# A helical minibinder on a bacterial sigma factor domain

The surface covered by this binder is largely helical, with a stretch of nonpolar side chains bordered by several arginines. It belongs to a bacterial RNA polymerase sigma factor 70 region 4 type 2 domain-containing protein.

Target sequence: MLARVRRVIEEELTDRQRQALVLLGLQDMPMEDAARKLKTNRNALYKLLHDARLRLRTRLALEDISPHEVLAMFEQK

The 79-residue minibinder laid two helices across this surface.

Starting sequence: MNNLTPKEEREVVDFMFARFLLFEKILDKIDKLAEKVNKLMKEGKEKEVKKTQDEIDKLYYKIMKELRKKAEKFLKKIN

Predicted complex (target, then binder):
Amino acid sequence: MLARVRRVIEEELTDRQRQALVLLGLQDMPMEDAARKLKTNRNALYKLLHDARLRLRTRLALEDISPHEVLAMFEQK
Amino acid sequence: MNNLTPKEEREVVDFMFARFLLFEKILDKIDKLAEKVNKLMKEGKEKEVKKTQDEIDKLYYKIMKELRKKAEKFLKKIN
């Protein structure tokens, strides 16, 4: 189960989508600055994150895996 | 969280995307606001566009702040 979930995340997320979350989440970069660094605009960045979310939800639903089950696997309880 | 190994960064980012999926209510609100931005841009209402984009940014900041908080706890567990 964990290997399947990890593979889904790796397969469905582009490098660009991963970098967006690094900039916004880990580096606490404001949306405008993150968009500039990715050589895009705020609306395109919103869409980039929206698309990542939809792809993951769709793929996980096909595997019969809920978002809560995914999170539980990372928390290991 | 400045000195992550490539493996740690990948695991943290994967965790953050998993948690990102749980913000459905606030993300649905963001989706509706983004649709409103597109409409306002077609209407040429530049001040309203900026105002709406600033609201979206506030909501995303709220999400990212929570994700970072959880990511810090996650890293302590795997180290």
């Amino acid at each position: 189960m964990l290997a399947r979930v990890r593979r889904v995340i790796e397969e469905e997320l582009t490098d660009r989508q991963r970098q967006a979350l690094v900039l916004l989440g880990l580096q606490d970069m404001p949306m405008e600055d993150a968009a500039r660094k990715l050589k895009t605009n705020r609306n395109a960045l919103y869409k980039l994150l929206h698309d990542a979310r939809l792809r993951l939800r769709t793929r996980l639903a096909l595997e019969d895996i809920s978002p809560h089950e995914v999170l539980a696997m990372f928390e290991q309880k | 969280m400045n000195n992550l190994t490539p493996k740690e960064e990948r695991e943290v980012v994967d965790f953050m995307f998993a948690r990102f999926l749980l913000f459905e209510k606030i993300l649905d609100k963001i989706d509706k606001l983004a649709e409103k931005v597109n409409k306002l841009m077609k209407e040429g209402k530049e001040k309203e566009v900026k105002k709406t984009q600033d609201e979206i940014d506030k909501l995303y900041y709220k999400i990212m702040k929570e994700l970072r908080k959880k990511a810090e706890k996650f890293l302590k567990k795997i180290n």

All structures and binding changes here were computed by a predictive model, and none was measured. Each candidate was made from the running best and compared with it. Target residues are marked as such; all others are the binder's.

## Along the first helix and across to the second

As far as predicted binding went, Leu27 to Phe was beneficial. Both side chains rested against target Arg53, but a flat aromatic ring may have offered that arginine a broader surface. Elsewhere on the first helix, Phe17 gained contact with target Ile9. The mutation was carried forward.

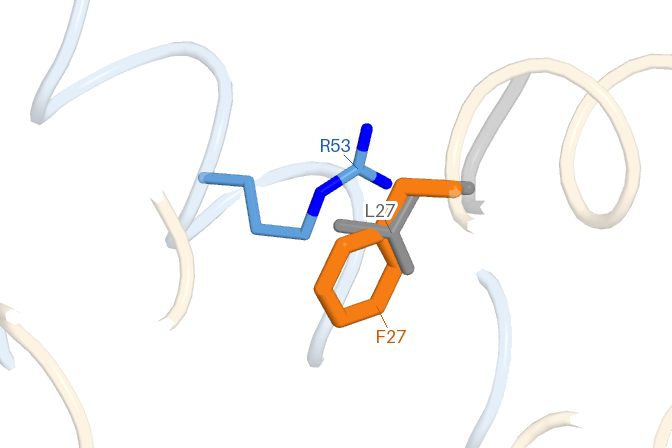
Leu27 to Phe beside target Arg53, with the old side chain gray, the new one orange and the target residue blue. These views use one predicted model apiece and draw its polar contacts as dashes; the discussion ignores those that don't recur across predictions.

Phe23 to Gln probably meant a large loss in affinity, by the model's reading. Neither residue made a lasting contact with the target, so direct interactions did not explain the result. The ring may have supported the binder's own structure, since nearby Leu21 lost contact with target Pro67 and Val70.

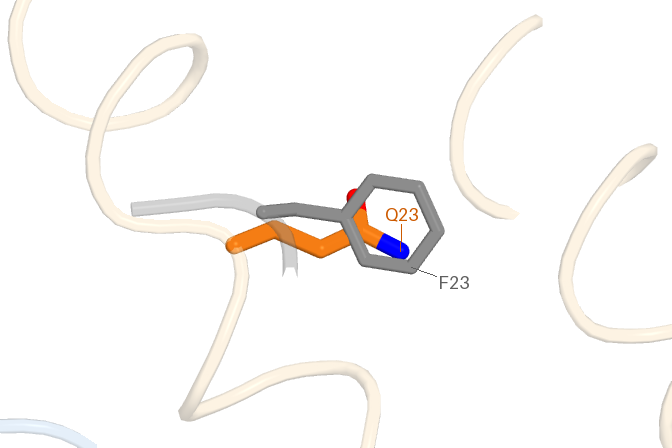
Phe23 to Gln, with no target residue near enough to draw.

According to the prediction, the candidate combining Ala18 to Met, Leu22 to Glu and Met64 to Phe bound better than the running best. Ala18 had reached only target Phe74, whereas methionine also met target Val5, Ile9, Leu56 and Val70. Glu22 preserved the contact with target Leu71. On the second helix, Phe64 extended a contact with target Leu24 to target Leu21 and Gly25. Fuller nonpolar packing was a plausible cause, though no single mutation could be credited. All three were kept.

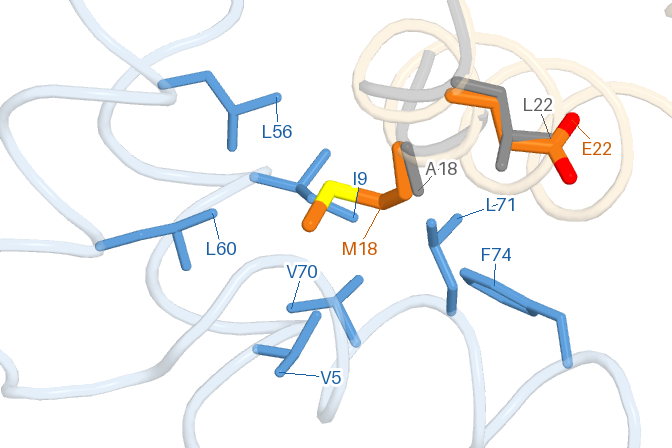
Ala18 to Met and Leu22 to Glu among target Val5, Ile9, Leu56, Val70, Leu71 and Phe74.

## The second helix and the ends of the chain

Introduced into this binder, Asp57 to Ser was a setback for modelled binding. Aspartate had touched target Met31, formed a salt bridge with target Arg42 and hydrogen-bonded to target Tyr46. Serine made hydrogen bonds to the latter two, but its neutral hydroxyl apparently could not replace the charge pairing.

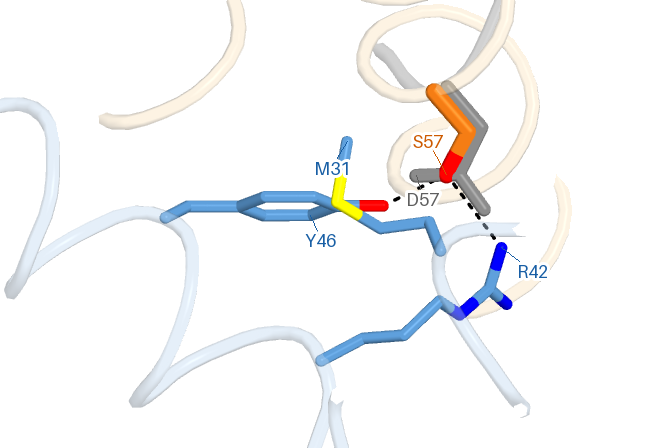
Asp57 to Ser with target Met31, Arg42 and Tyr46.

With Phe74 to Ile, computed affinity was compromised. The binder's ring had only grazed the target's Phe74, and isoleucine found no stable partner on the target. The effect may have been indirect, as Met18 parted from target Leu56 and Leu21 from target Leu60.

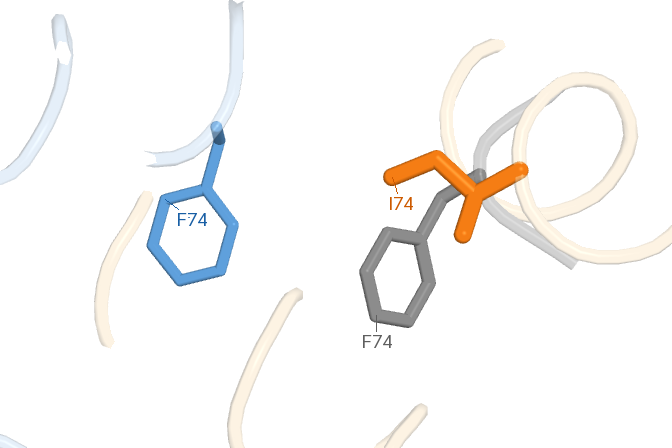
Binder Phe74 to Ile near the target's Phe74.

The model suggested that Met1 to Val, Asp54 to Tyr and Tyr61 to Asn together hindered recognition. Val1, in the terminal loop, still lay against target Leu26, while Asn61 gave up a faint contact with target Asp28. Tyr54 removed a salt bridge to target Arg42, and Gln53 lost its hydrogen bond to that arginine. Weaker pairing there was a likely contributor, but it was not tested alone.

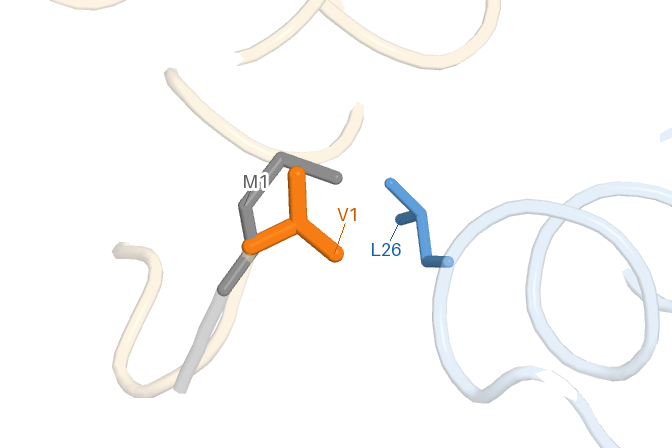
Met1 to Val beside target Leu26.

## The middle of the interface and its margins

For predicted binding, Phe20 to Thr was neutral. The ring had leaned on target Leu21 and Arg53, whereas threonine only brushed target Arg53 and Leu56. A new contact between Arg19 and target Phe74 may have compensated, or the ring may have contributed little. The running best retained Phe20.

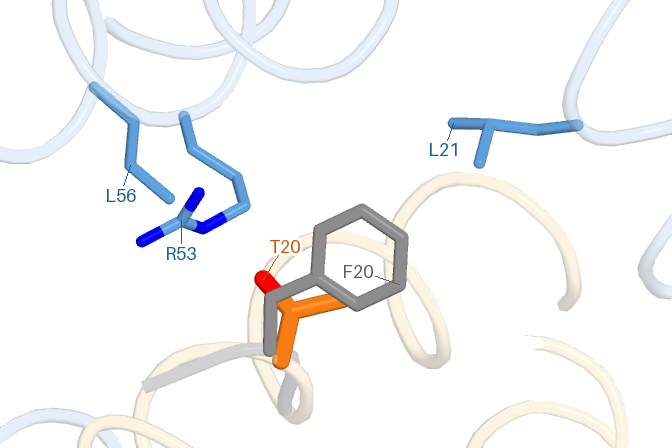
Phe20 to Thr with target Leu21, Arg53 and Leu56.

The computed reading of Glu9 to Phe was a probable loss in affinity. The ring met the same target residues as glutamate, Val22 and Leu26, while Val13 lost its own contact with that leucine. The more hydrophobic side chain found no new partner and may have crowded its neighbor.

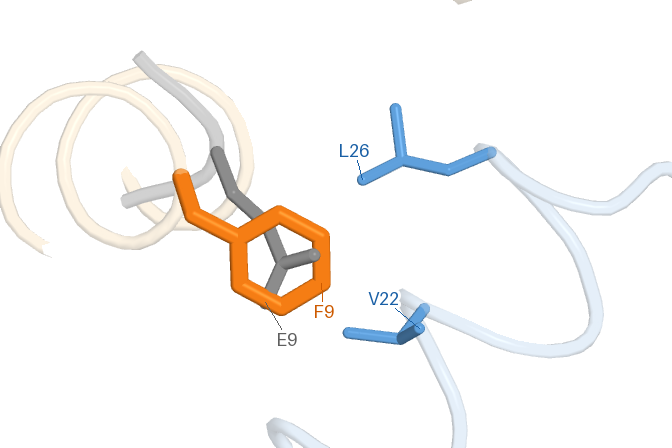
Glu9 to Phe against target Val22 and Leu26.

The Asp57 to Glu candidate was predicted to bind worse than the running best. The longer acid kept the salt bridge to target Arg42, but exchanged the hydrogen bond to target Tyr46 for one to the backbone of target Met31. Taken with the serine result, this suggested that the site needed both the charge and the short reach of aspartate.

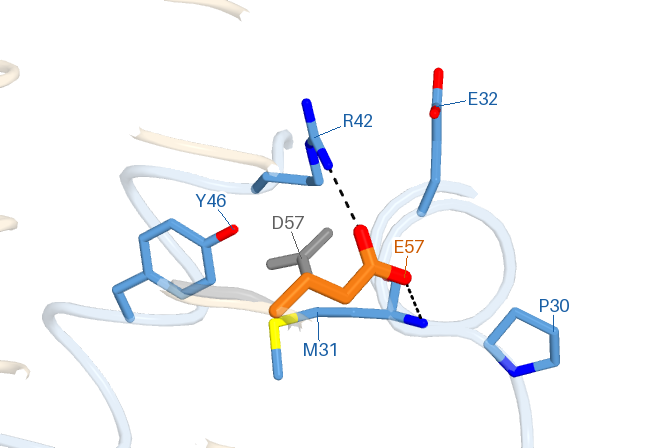
Asp57 to Glu among target Pro30, Met31, Glu32, Arg42 and Tyr46.

## Against the target's amino-terminal helix

Placed in the running best, Glu11 to Phe was an improvement for predicted binding. Glutamate had scarcely reached target Arg6, but the ring settled against it. Asp14 also gained a salt bridge to that arginine, and Met18 reached target Leu2. The ring may have held the flexible arginine where Asp14 could pair with it. Phe11 was carried forward.

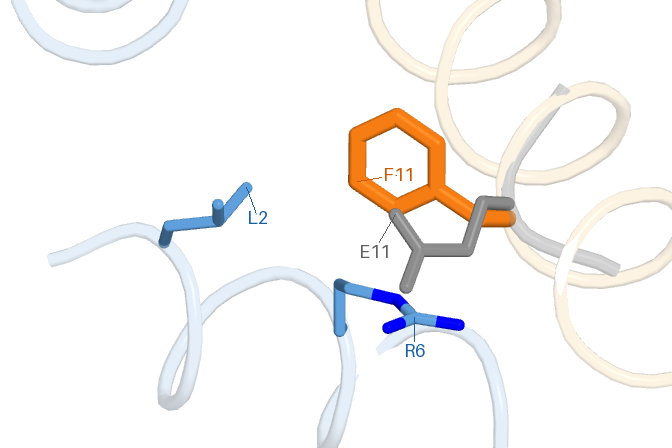
Glu11 to Phe near target Leu2 and Arg6.

Expected affinity for Met18 to Asp was severely compromised. Methionine had spanned target Leu2, Val5, Ile9, Val70 and Phe74; aspartate retained only target Ile9 and Phe74. Besides shortening the side chain, the mutation put a charge in a nonpolar pocket, where shedding its water was probably costly.

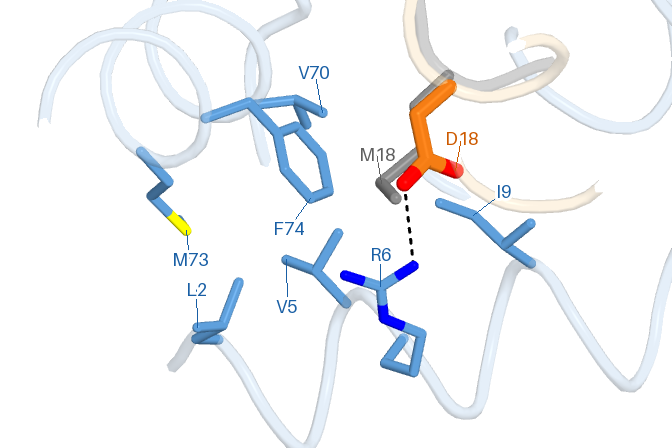
Met18 to Asp among target Leu2, Val5, Ile9, Val70 and Phe74.

## Nonpolar patches under both helices

The model indicated that Tyr60 to Trp greatly hindered recognition. Tryptophan kept tyrosine's contacts with target Met31 and Leu49 and added target Arg53, yet distant Phe11 and Asp14 both let go of target Arg6. The larger ring may have shifted how the whole binder sat.

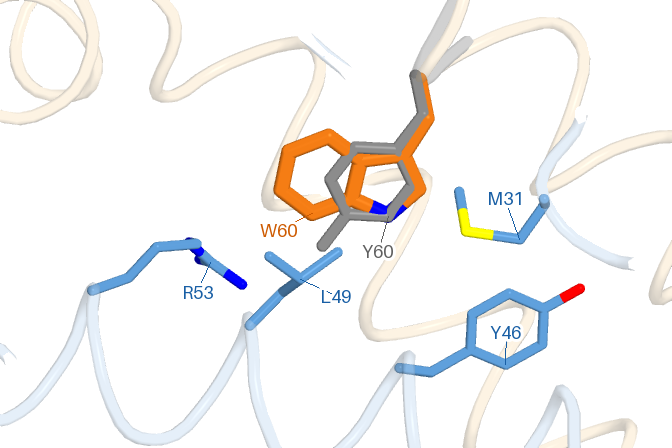
Tyr60 to Trp with target Met31, Tyr46, Leu49 and Arg53.

As far as modelled binding went, combining Phe15 to His, Leu21 to Glu and Phe74 to Tyr was strongly detrimental. His15 stayed against target Phe74, which Tyr74 now also engaged. Leu21 had nestled among target Leu56, Pro67, Val70 and Leu71; glutamate kept only the proline and formed a salt bridge to target Arg57. That bridge may have been poor compensation for the lost packing, although the three effects were not separated.

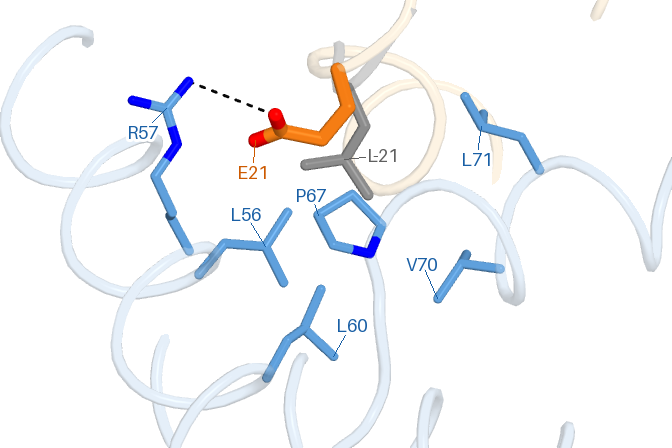
Leu21 to Glu among target Leu56, Arg57, Pro67, Val70 and Leu71.

Together, Phe11 to Glu, Met16 to Leu and Phe27 to Met probably brought a large loss in affinity, as computed. Leu16 kept the contact with target Gly25 and added target Leu26, and Met27 remained on target Arg53. Glu11, however, lost target Arg6, as did Asp14. Undoing the earlier gain at position 11 likely explained part of the decline.

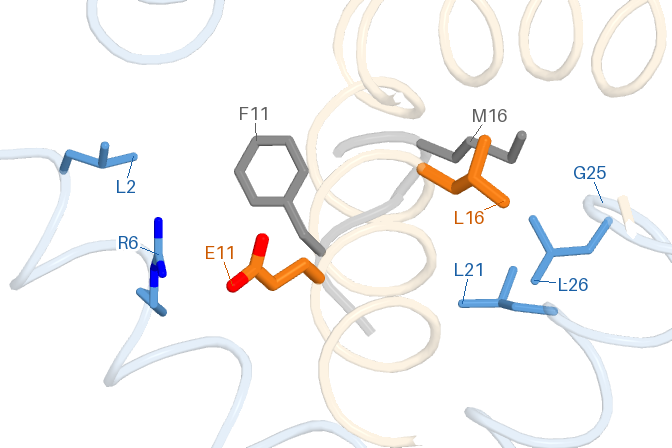
Met16 to Leu and Phe11 to Glu with target Leu2, Arg6, Leu21, Gly25 and Leu26.

## Beside the target's carboxy-terminal helix

According to the prediction, the Glu22 to Asp candidate bound far worse than the running best. Both acids touched target Leu71, and although Met18 lost target Leu2, the contacts did not account for so large an effect. Aspartate's lower tendency to form helices was one possible cause.

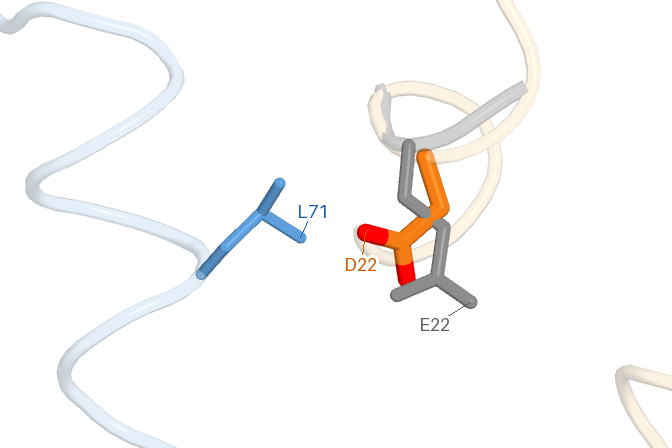
Glu22 to Asp beside target Leu71.

In this binder, Phe15 to Tyr was a setback for expected binding. Either ring lay against target Phe74, but with tyrosine present, Phe11 lost target Arg6 and Met18 lost target Leu2. The added hydroxyl gained no hydrogen bond to the target and may have disturbed nearby packing.

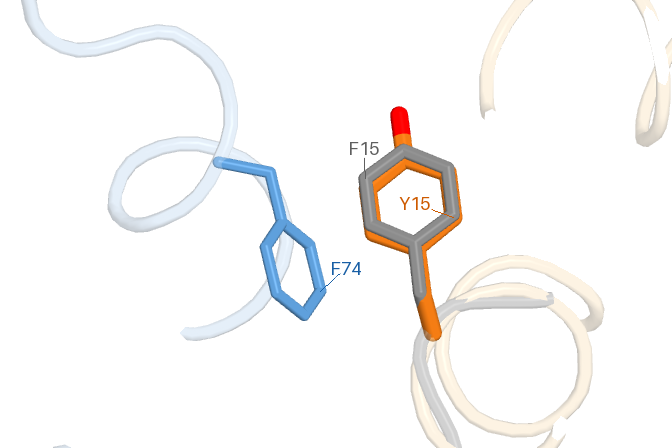
Phe15 to Tyr against target Phe74.

## The interface as a whole

The overall best design carried Glu11 to Phe, Ala18 to Met, Leu22 to Glu, Leu27 to Phe and Met64 to Phe. It was predicted to bind far better than the starting design, with a confidently modelled interface.

Final sequence: MNNLTPKEERFVVDFMFMRFLEFEKIFDKIDKLAEKVNKLMKEGKEKEVKKTQDEIDKLYYKIFKELRKKAEKFLKKIN

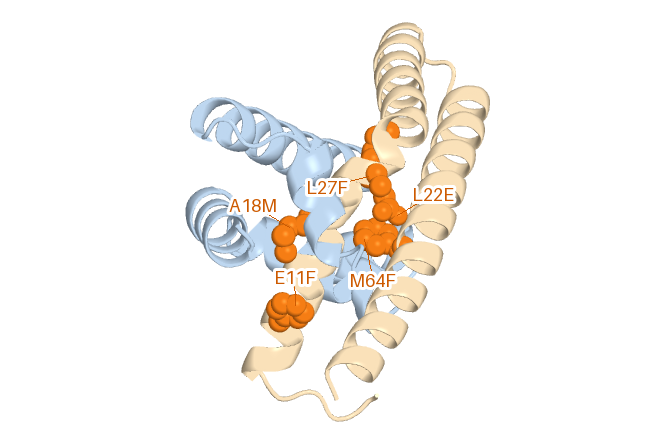
The final complex, with the target pale blue, the binder pale orange and the side chains that differ from the start as orange spheres.

The predictions favored a nonpolar core of Met18 and Leu21, with Phe15 against target Phe74 and Phe64 near target Leu24, although positions 21 and 64 were changed only alongside others. At the border, they favored phenylalanine at positions 11 and 27 against target Arg6 and Arg53, and acids facing target Arg42: aspartate at 57 and probably at 54. Phe17 and the salt bridges of Asp14, Glu24, Asp31 and Arg68 also supported the modelled interface but were never varied, while position 20 tolerated threonine.

The predictions argued against charge in the pocket around position 18, larger rings at 15 and 60, phenylalanine at 9 and aspartate at 22. They also favored keeping the binder's Phe23 and Phe74, even though these rings made little or no contact with the target.